Q: The target is a Cro/Cl family transcriptional regulator.

Target sequence: MQRIHITAFAQKFGQREASVLLKITQGALSKAIRRGRDIYVTEQPDGSFTAEEVRSFPSQNPEKQQLSEPISA

Starting minibinder: SNPLDDVDSPDEQEAFAIINKYVDKSSIAAKKGDATEAVRIAKEFLEKNPDASLDTLEDFANFLKDEARVDPKRAAIYNAAISVVEDEIRARQ

Co-folded model of the target and the binder:
């Protein structure tokens, strides 16, 4: 299964269609992209889409807010 | 699992409903090749929603950019509307 970053996923389909495919609100998708969250989308064998978030270890921001976190990987 | 379980607040829900309405109007104008109407629609968005947050303005511009990208032969029309919104964003900063 191939994973793509949520920003690339939204660019491929447009944010409105991407939100439908991921079964989330337009606001959730827009906020995730705007805040630079490292979310990766996987197409499942049945054609559905799932998403997983990668975060840095150790975390440098104890509150999860809009600001980008350093990525250690 | 789905890390995108965030829900919109009532204010965010209303903002995206307004954005979707104006993006749809802009798409109709773009499909007619009517850049003047697309610009008018963007100005109407700003006039009717003077309290819209910077996030809301950025979301509107980004949704218009998505439309330009998935419909490139009309990108110039969308870009005219986008410029109206981006000028307002810059004016507020």
């Amino acid at each position: 299964m191939q994973r793509i970053h949520i920003t690339a996923f939204a660019q491929k389909f447009g944010q409105r269609e991407a939100s439908v495919l991921l079964k989330i609100t337009q606001g959730a998708l827009s906020k995730a992209i705007r805040r630079g969250r490292d979310i990766y989308v996987t197409e499942q064998p049945d054609g559905s889409f799932t998403a997983e978030e990668v975060r840095s270890f150790p975390s440098q921001n104890p509150e999860k807010q809009q600001l980008s976190e350093p990525i250690s990987a | 699992s789905n890390p995108l379980d965030d829900v919109d607040s009532p204010d965010e829900q209303e903002a995206f409903a307004i954005i979707n309405k104006y993006v749809d109007k802009s798409s109709i104008a773009a499909k007619k090749g009517d850049a003047t109407e697309a610009v008018r629609i963007a100005k109407e968005f700003l006039e009717k929603n003077p309290d819209a947050s910077l996030d809301t303005l950025e979301d509107f511009a980004n949704f218009l950019k998505d439309e330009a990208r998935v419909d490139p032969k009309r990108a110039a029309i969308y870009n005219a509307a986008i410029s109206v919104v981006e000028d307002e964003i810059r004016a507020r900063q």

A: Every gain, loss or lack of change described here, like every structure, is computed rather than measured.

Q: What does F16E do, in the binder's first helix?

A: Predicted affinity falls. Binder Phe16 lies against target Gln26, Gly27 and Ser30, whereas the glutamate variant has no reliable bound arrangement. That patch probably suits a broad nonpolar ring better than a charge that is costly to take out of water. The starting design remains the incumbent.

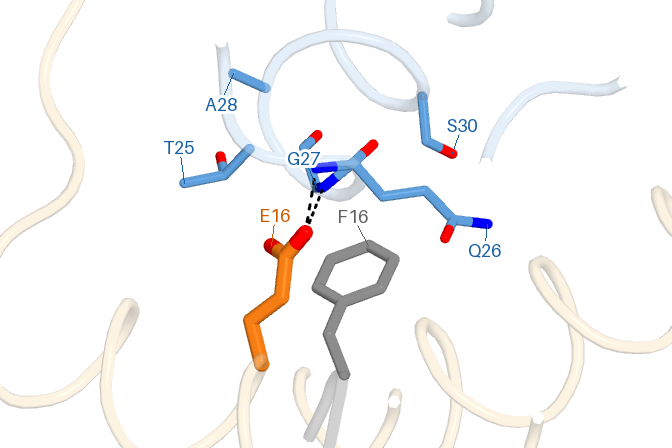
F16E is shown with the old side chain in gray, the new one in orange, and target residues including Gln26, Gly27 and Ser30 in blue. In every panel, a dashed line is a polar contact in that particular model; the description keeps to bonds found in a majority of the models.

Q: And E67Q, in the third helix?

A: It ranks lower and is set aside. Binder Glu67 only grazes target Arg16, yet with a neutral amide there the binder cannot be placed with confidence. The negative charge may attract the arginine even without close contact.

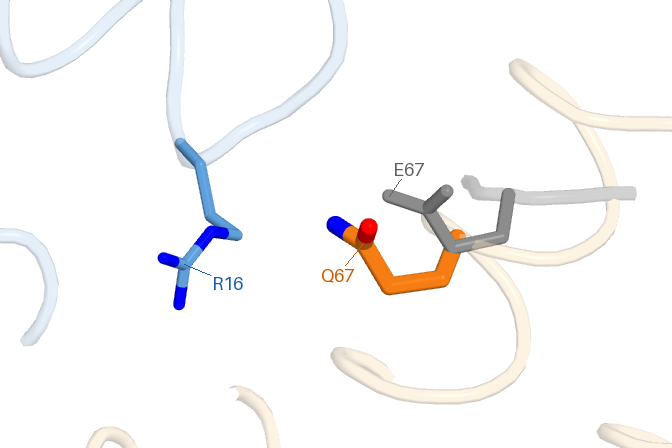
E67Q is shown beside target Arg16.

Q: How does E14R+E58H fare, with mutations in the first and third helices?

A: It underperforms in silico, so neither is kept. Binder Glu14 has no lasting contact with the target, Glu58 just brushes target Arg34, and the variant's placement is uncertain. Both mutations remove negative charge, which may be unwelcome opposite a basic surface, but their effects cannot be separated.

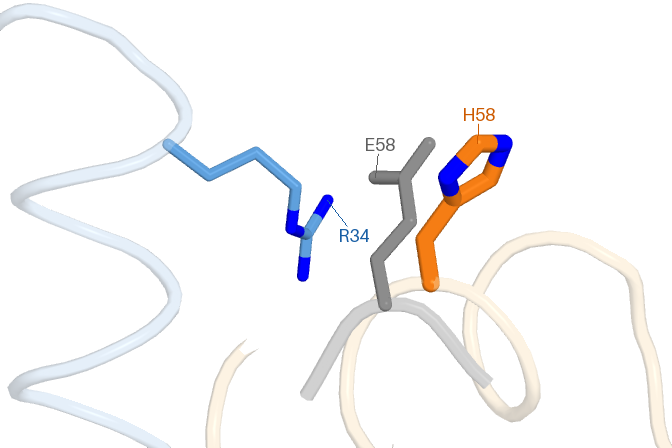
E58H appears with target Arg34.

Q: What about F16M+T56M, in the same two helices?

A: The pair is predicted to be damaging, and the incumbent stays. Binder Phe16 covers target Gln26, Gly27 and Ser30, while binder Thr56 makes no consistent contact. The variant yields no trustworthy complex. Flexible methionine may be a poor substitute for a flat ring, which would fit F16E, though T56M could contribute.

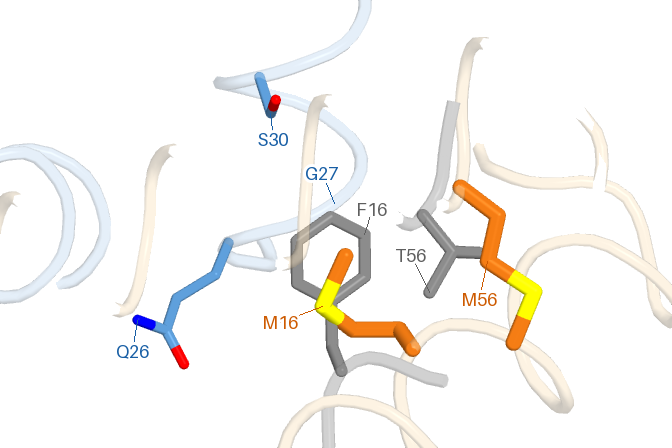
F16M+T56M is drawn with target Gln26, Gly27 and Ser30.

Q: What happens with D5F, in the binder's N-terminal loop?

A: Predicted affinity rises, making this the incumbent. Binder Asp5 has no stable partner, but Phe5 nestles among target Ile6, Ile24, Ala28, Ala32, Ile39 and Ala51. Burying a ring in this hydrophobic pocket probably explains the gain.

The neighbouring contacts adjust too. Binder Leu4 takes over from Pro3 both a backbone hydrogen bond to target Arg37 and packing against target Glu52. Pro3 also leaves target Ala51, and the backbone of binder Val7 gains a hydrogen bond to target Lys31.

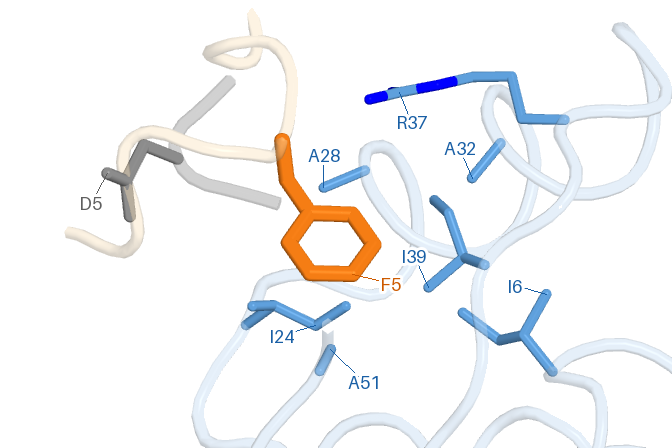
D5F is shown among target Ile6, Ile24, Ala28, Ala32, Arg37, Ile39 and Ala51.

Q: How does L4M+F5V compare, in that same loop?

A: It ranks far lower and is dropped. In the incumbent, binder Leu4 rests against target Ile39, Ala51 and Glu52 while Phe5 fills the pocket. The variant has no dependable pose. Valine may be too short to replace the ring, although the methionine could share the blame.

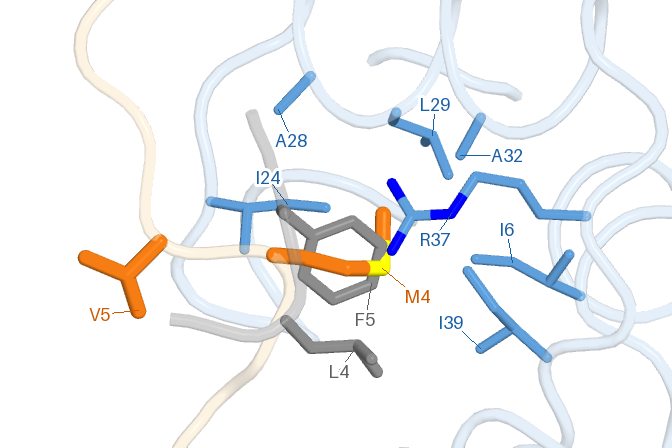
L4M+F5V is drawn with target residues including Ile6, Ile24, Ala32 and Ile39.

Q: And D8A, further along the loop?

A: Predicted affinity falls sharply, so the aspartate stays. Binder Asp8 hydrogen-bonds to target Thr25 and the backbone of Ala28, lies against Gly27, and forms a salt bridge with Lys31. Alanine's methyl group can supply none of those polar bonds, a likely reason that no convincing complex emerges.

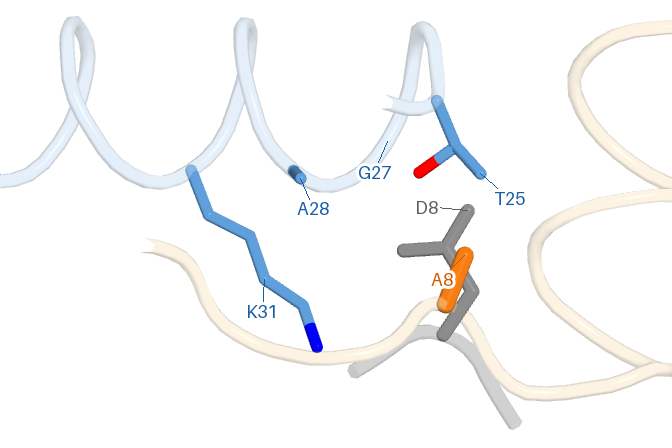
D8A appears with target Thr25, Gly27, Ala28 and Lys31.

Q: What comes of D6G+F63Q, in the loop and the third helix?

A: It outperforms the incumbent in silico by a wide margin, and both mutations join D5F. Binder Asp6 gives up a salt bridge with target Arg35, leaving Gly6 just grazing target Ala28. Binder Phe63 packs against target Gln15, Arg16 and Gln26, which Gln63 only skims.

Elsewhere, binder Asn20 gains packing against target Arg16, binder Phe5 loses touch with target Ala28, and binder Asp8 loses its bonds to target Ala28 and Lys31. These contacts do not explain so large a gain. Glycine may let the loop bend more comfortably, and glutamine may suit its polar surroundings, but neither can be credited alone.

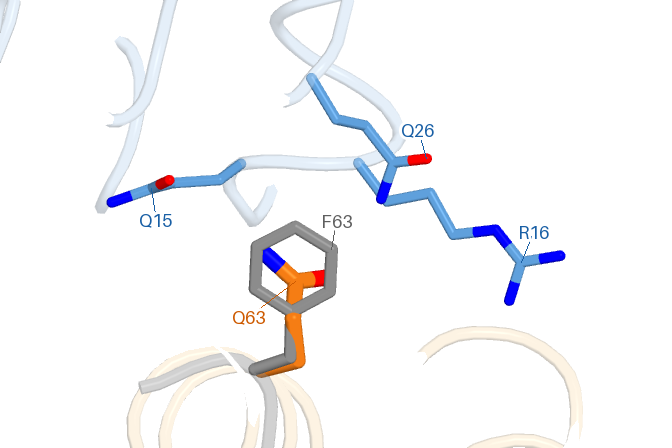
F63Q is shown with target Gln15, Arg16 and Gln26.

Q: What is the effect of P3Y, near the binder's N-terminus?

A: It is predicted to be severely damaging and is not kept. Neither proline nor tyrosine holds a steady contact here. Binder Leu4 loses its packing against target Glu52, and binder Glu58 loses the salt bridge it now makes with target Arg34, although binder Asn20 gains a hydrogen bond to target Arg16. Proline's rigidity may help indirectly by shaping the loop.

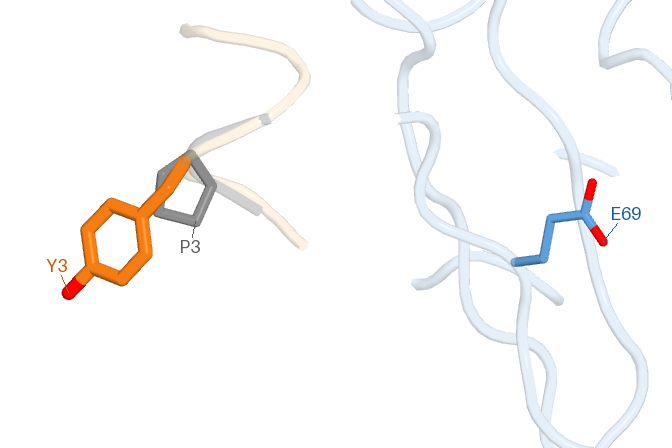
P3Y is drawn with target Glu69.

Q: And L4K, next door?

A: This variant ranks lower, so leucine remains. Binder Leu4 touches target Ala51 and Glu52 and bonds through its backbone to Arg37, whereas Lys4 finds no lasting partner. The pose shifts: binder Gly6 and Val7 engage target Thr25, while binder Phe5 loses target Ile6, Ile24 and Ala32. Leucine may therefore help keep the neighbouring ring seated.

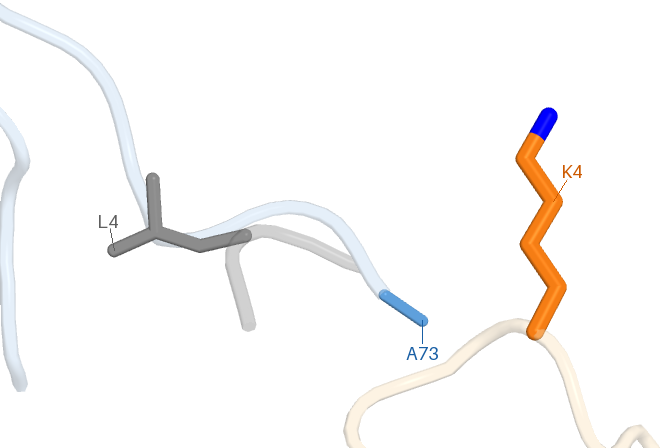
L4K is shown with target Ala73, with the old binder laid onto the new pose.

Q: How about F5Y+E12D, in the loop and first helix?

A: Predicted affinity falls, and the incumbent stands. Binder Tyr5 keeps none of Phe5's steady pocket contacts, perhaps because its hydroxyl is hard to bury among nonpolar side chains. Binder Asp12 retains the salt bridge to target Lys31 but lacks the longer glutamate's packing against it. Either loss could matter.

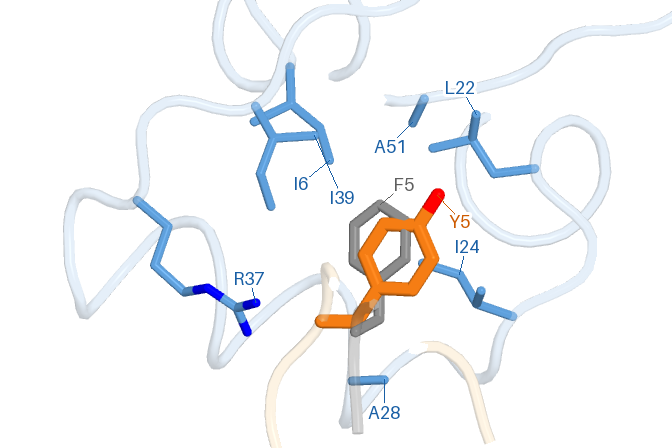
F5Y appears with target residues including Ile6, Ile24, Ile39 and Ala51.

Q: What does D8V do in the loop?

A: It underperforms badly in silico and is discarded. Binder Asp8 hydrogen-bonds to target Thr25 and sits against Thr25 and Gly27. With valine the binder adopts a different pose, where Val8 merely brushes target Ile24 and Ala28. Together with D8A, this suggests that nonpolar packing cannot replace the polar anchor.

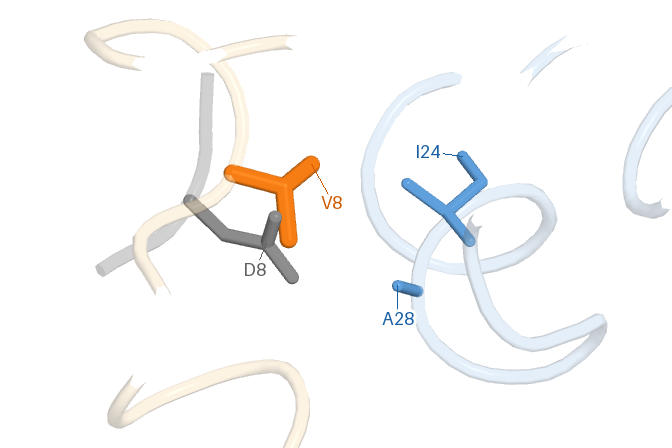
D8V is shown with target Ile24 and Ala28, with the old binder superimposed on the new pose.

Q: Where does L4D+D66N rank, changing the loop and third helix?

A: Far lower, so neither mutation carries forward. Binder Asp4 keeps the backbone bond to target Arg37 but loses leucine's packing against Ala51 and Glu52. Binder Asn66 still touches target Gly14 but lacks aspartate's hydrogen bond to the Gln15 backbone. The bridge from binder Glu58 to target Arg34 also disappears. New contacts, from binder Pro3 to target Ala51 and Glu53 and from binder Asp8 to target Ala28, apparently cannot compensate.

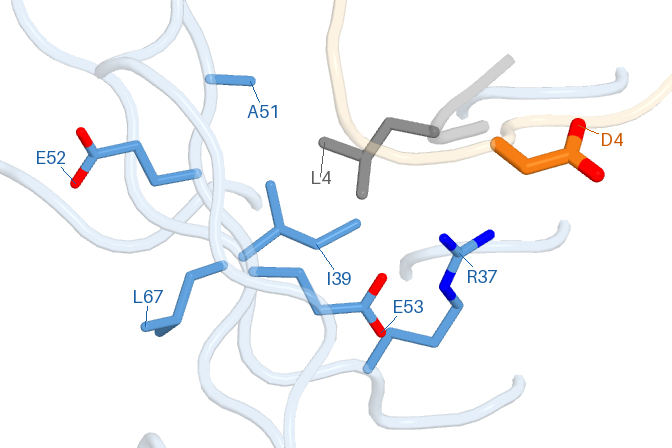
L4D is drawn with target residues including Arg37, Ala51, Glu52 and Glu53.

Q: And N2Y+D55E, also in the loop and third helix?

A: Predicted affinity drops steeply, leaving the incumbent in place. Binder Asn2 scarcely reaches target Ile24, but binder Asp55 holds target Arg34 through a salt bridge, packing and a backbone hydrogen bond. The variant cannot be positioned reliably. Glutamate's extra length may spoil that fit, or the bulky tyrosine may disturb the loop.

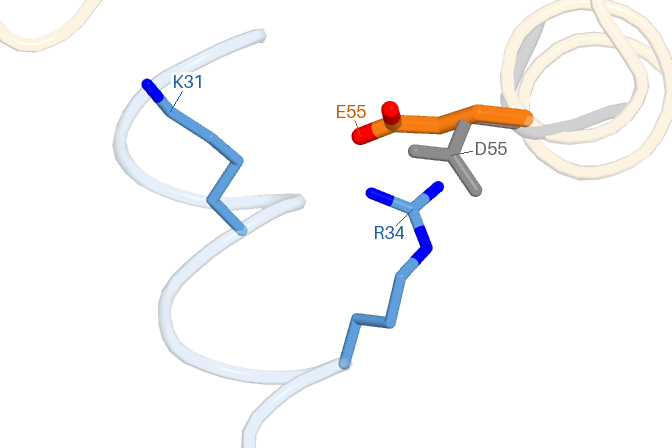
D55E appears with target Lys31 and Arg34, with the variant laid onto the earlier design's pose.

Q: What about V70K, in the third helix?

A: It is predicted to be advantageous and becomes the incumbent. Binder Val70 lightly touches target Lys12, Phe13 and Gly14, while Lys70 only grazes Phe13. No new bond accounts for the gain, though lysine may suit a water-exposed edge better than valine does.

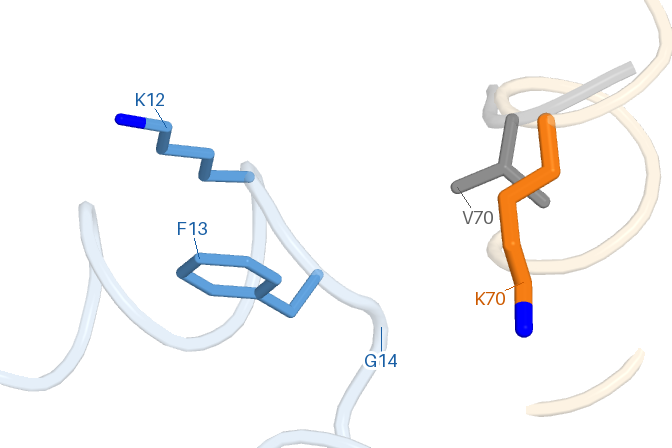
V70K is shown with target Lys12, Phe13 and Gly14.

Q: How does G6A+D24A fare, in the loop and first helix?

A: It ranks much lower and is not retained. Binder Gly6 lies just within reach of target Ala28, and binder Asp24 forms a salt bridge with target Arg16. With both alanines, no clear binding mode is predicted. One mutation restricts the loop and the other removes a charge, so either could be responsible.

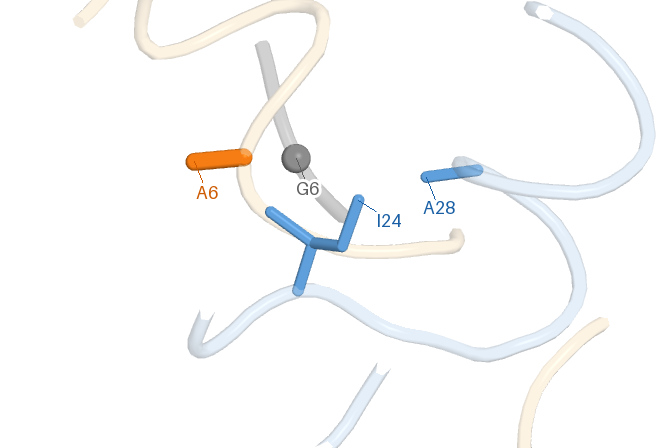
G6A is drawn with target Ile24 and Ala28, with the variant overlaid on the earlier design's pose.

Q: And N20R, in the first helix?

A: The mutation is predicted to be highly damaging, so asparagine stays. Binder Asn20 hydrogen-bonds to target Gln26 and rests against Arg16, while the variant's placement is unresolved. A long, positive side chain would plausibly crowd this spot and repel the target's arginine.

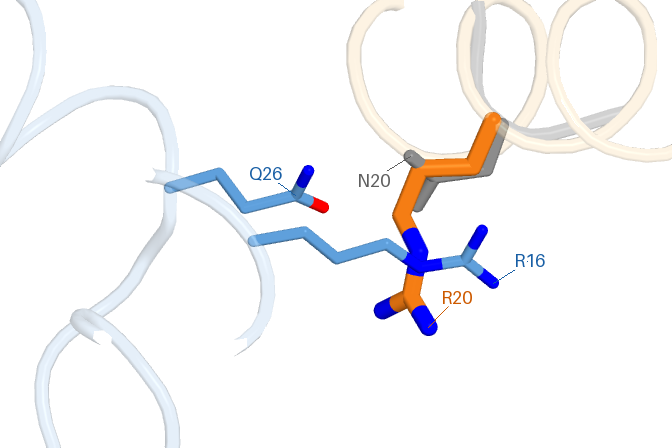
N20R appears with target Arg16 and Gln26, with the variant laid onto the earlier design's pose.

Q: Which design ranks highest overall?

A: The one carrying D5F+D6G+F63Q+V70K, which ranks far above the start and has a confidently predicted interface.

Its sequence: SNPLFGVDSPDEQEAFAIINKYVDKSSIAAKKGDATEAVRIAKEFLEKNPDASLDTLEDFANQLKDEARKDPKRAAIYNAAISVVEDEIRARQ

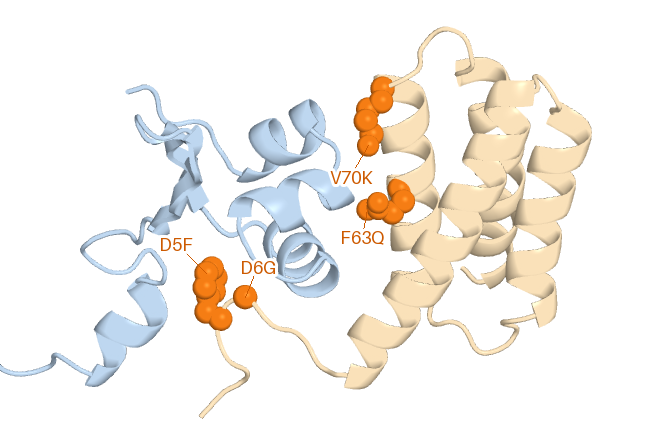
The whole final complex is shown with the target in pale blue, the binder in pale orange, and side chains that differ from the start as orange spheres.

Q: What does this target want from a binder?

A: The predictions favor acidic side chains facing its basic ones: binder Glu12 opposite target Lys31, binder Asp24 opposite target Arg16, and binder Asp55, Glu58 and Asp59 around target Arg34. Short polar side chains supply hydrogen bonds, from binder Asp8 to target Thr25, Asn20 to target Gln26, Asp59 to target Ser30, and Asp66 to the target's Gln15 backbone. Binder Phe16 adds a flat nonpolar surface over target Gln26 and Gly27.

In the binder's loop, the rankings favor Pro3, Leu4 and Phe5. The ring occupies a hydrophobic pocket in earlier incumbents, although that contact is not among those confidently predicted for the final design. Binder Gly6 and Gln63 are favored as a pair, and Lys70 is preferred to valine.

The predictions argue against small or branched nonpolar residues at binder position 8, charge at 4 or 16, tyrosine at 3, arginine at 20, and neutralizing Glu67. Even conservative swaps at binder positions 5, 12, 55 and 66 deserve caution, though that evidence comes only from paired mutations.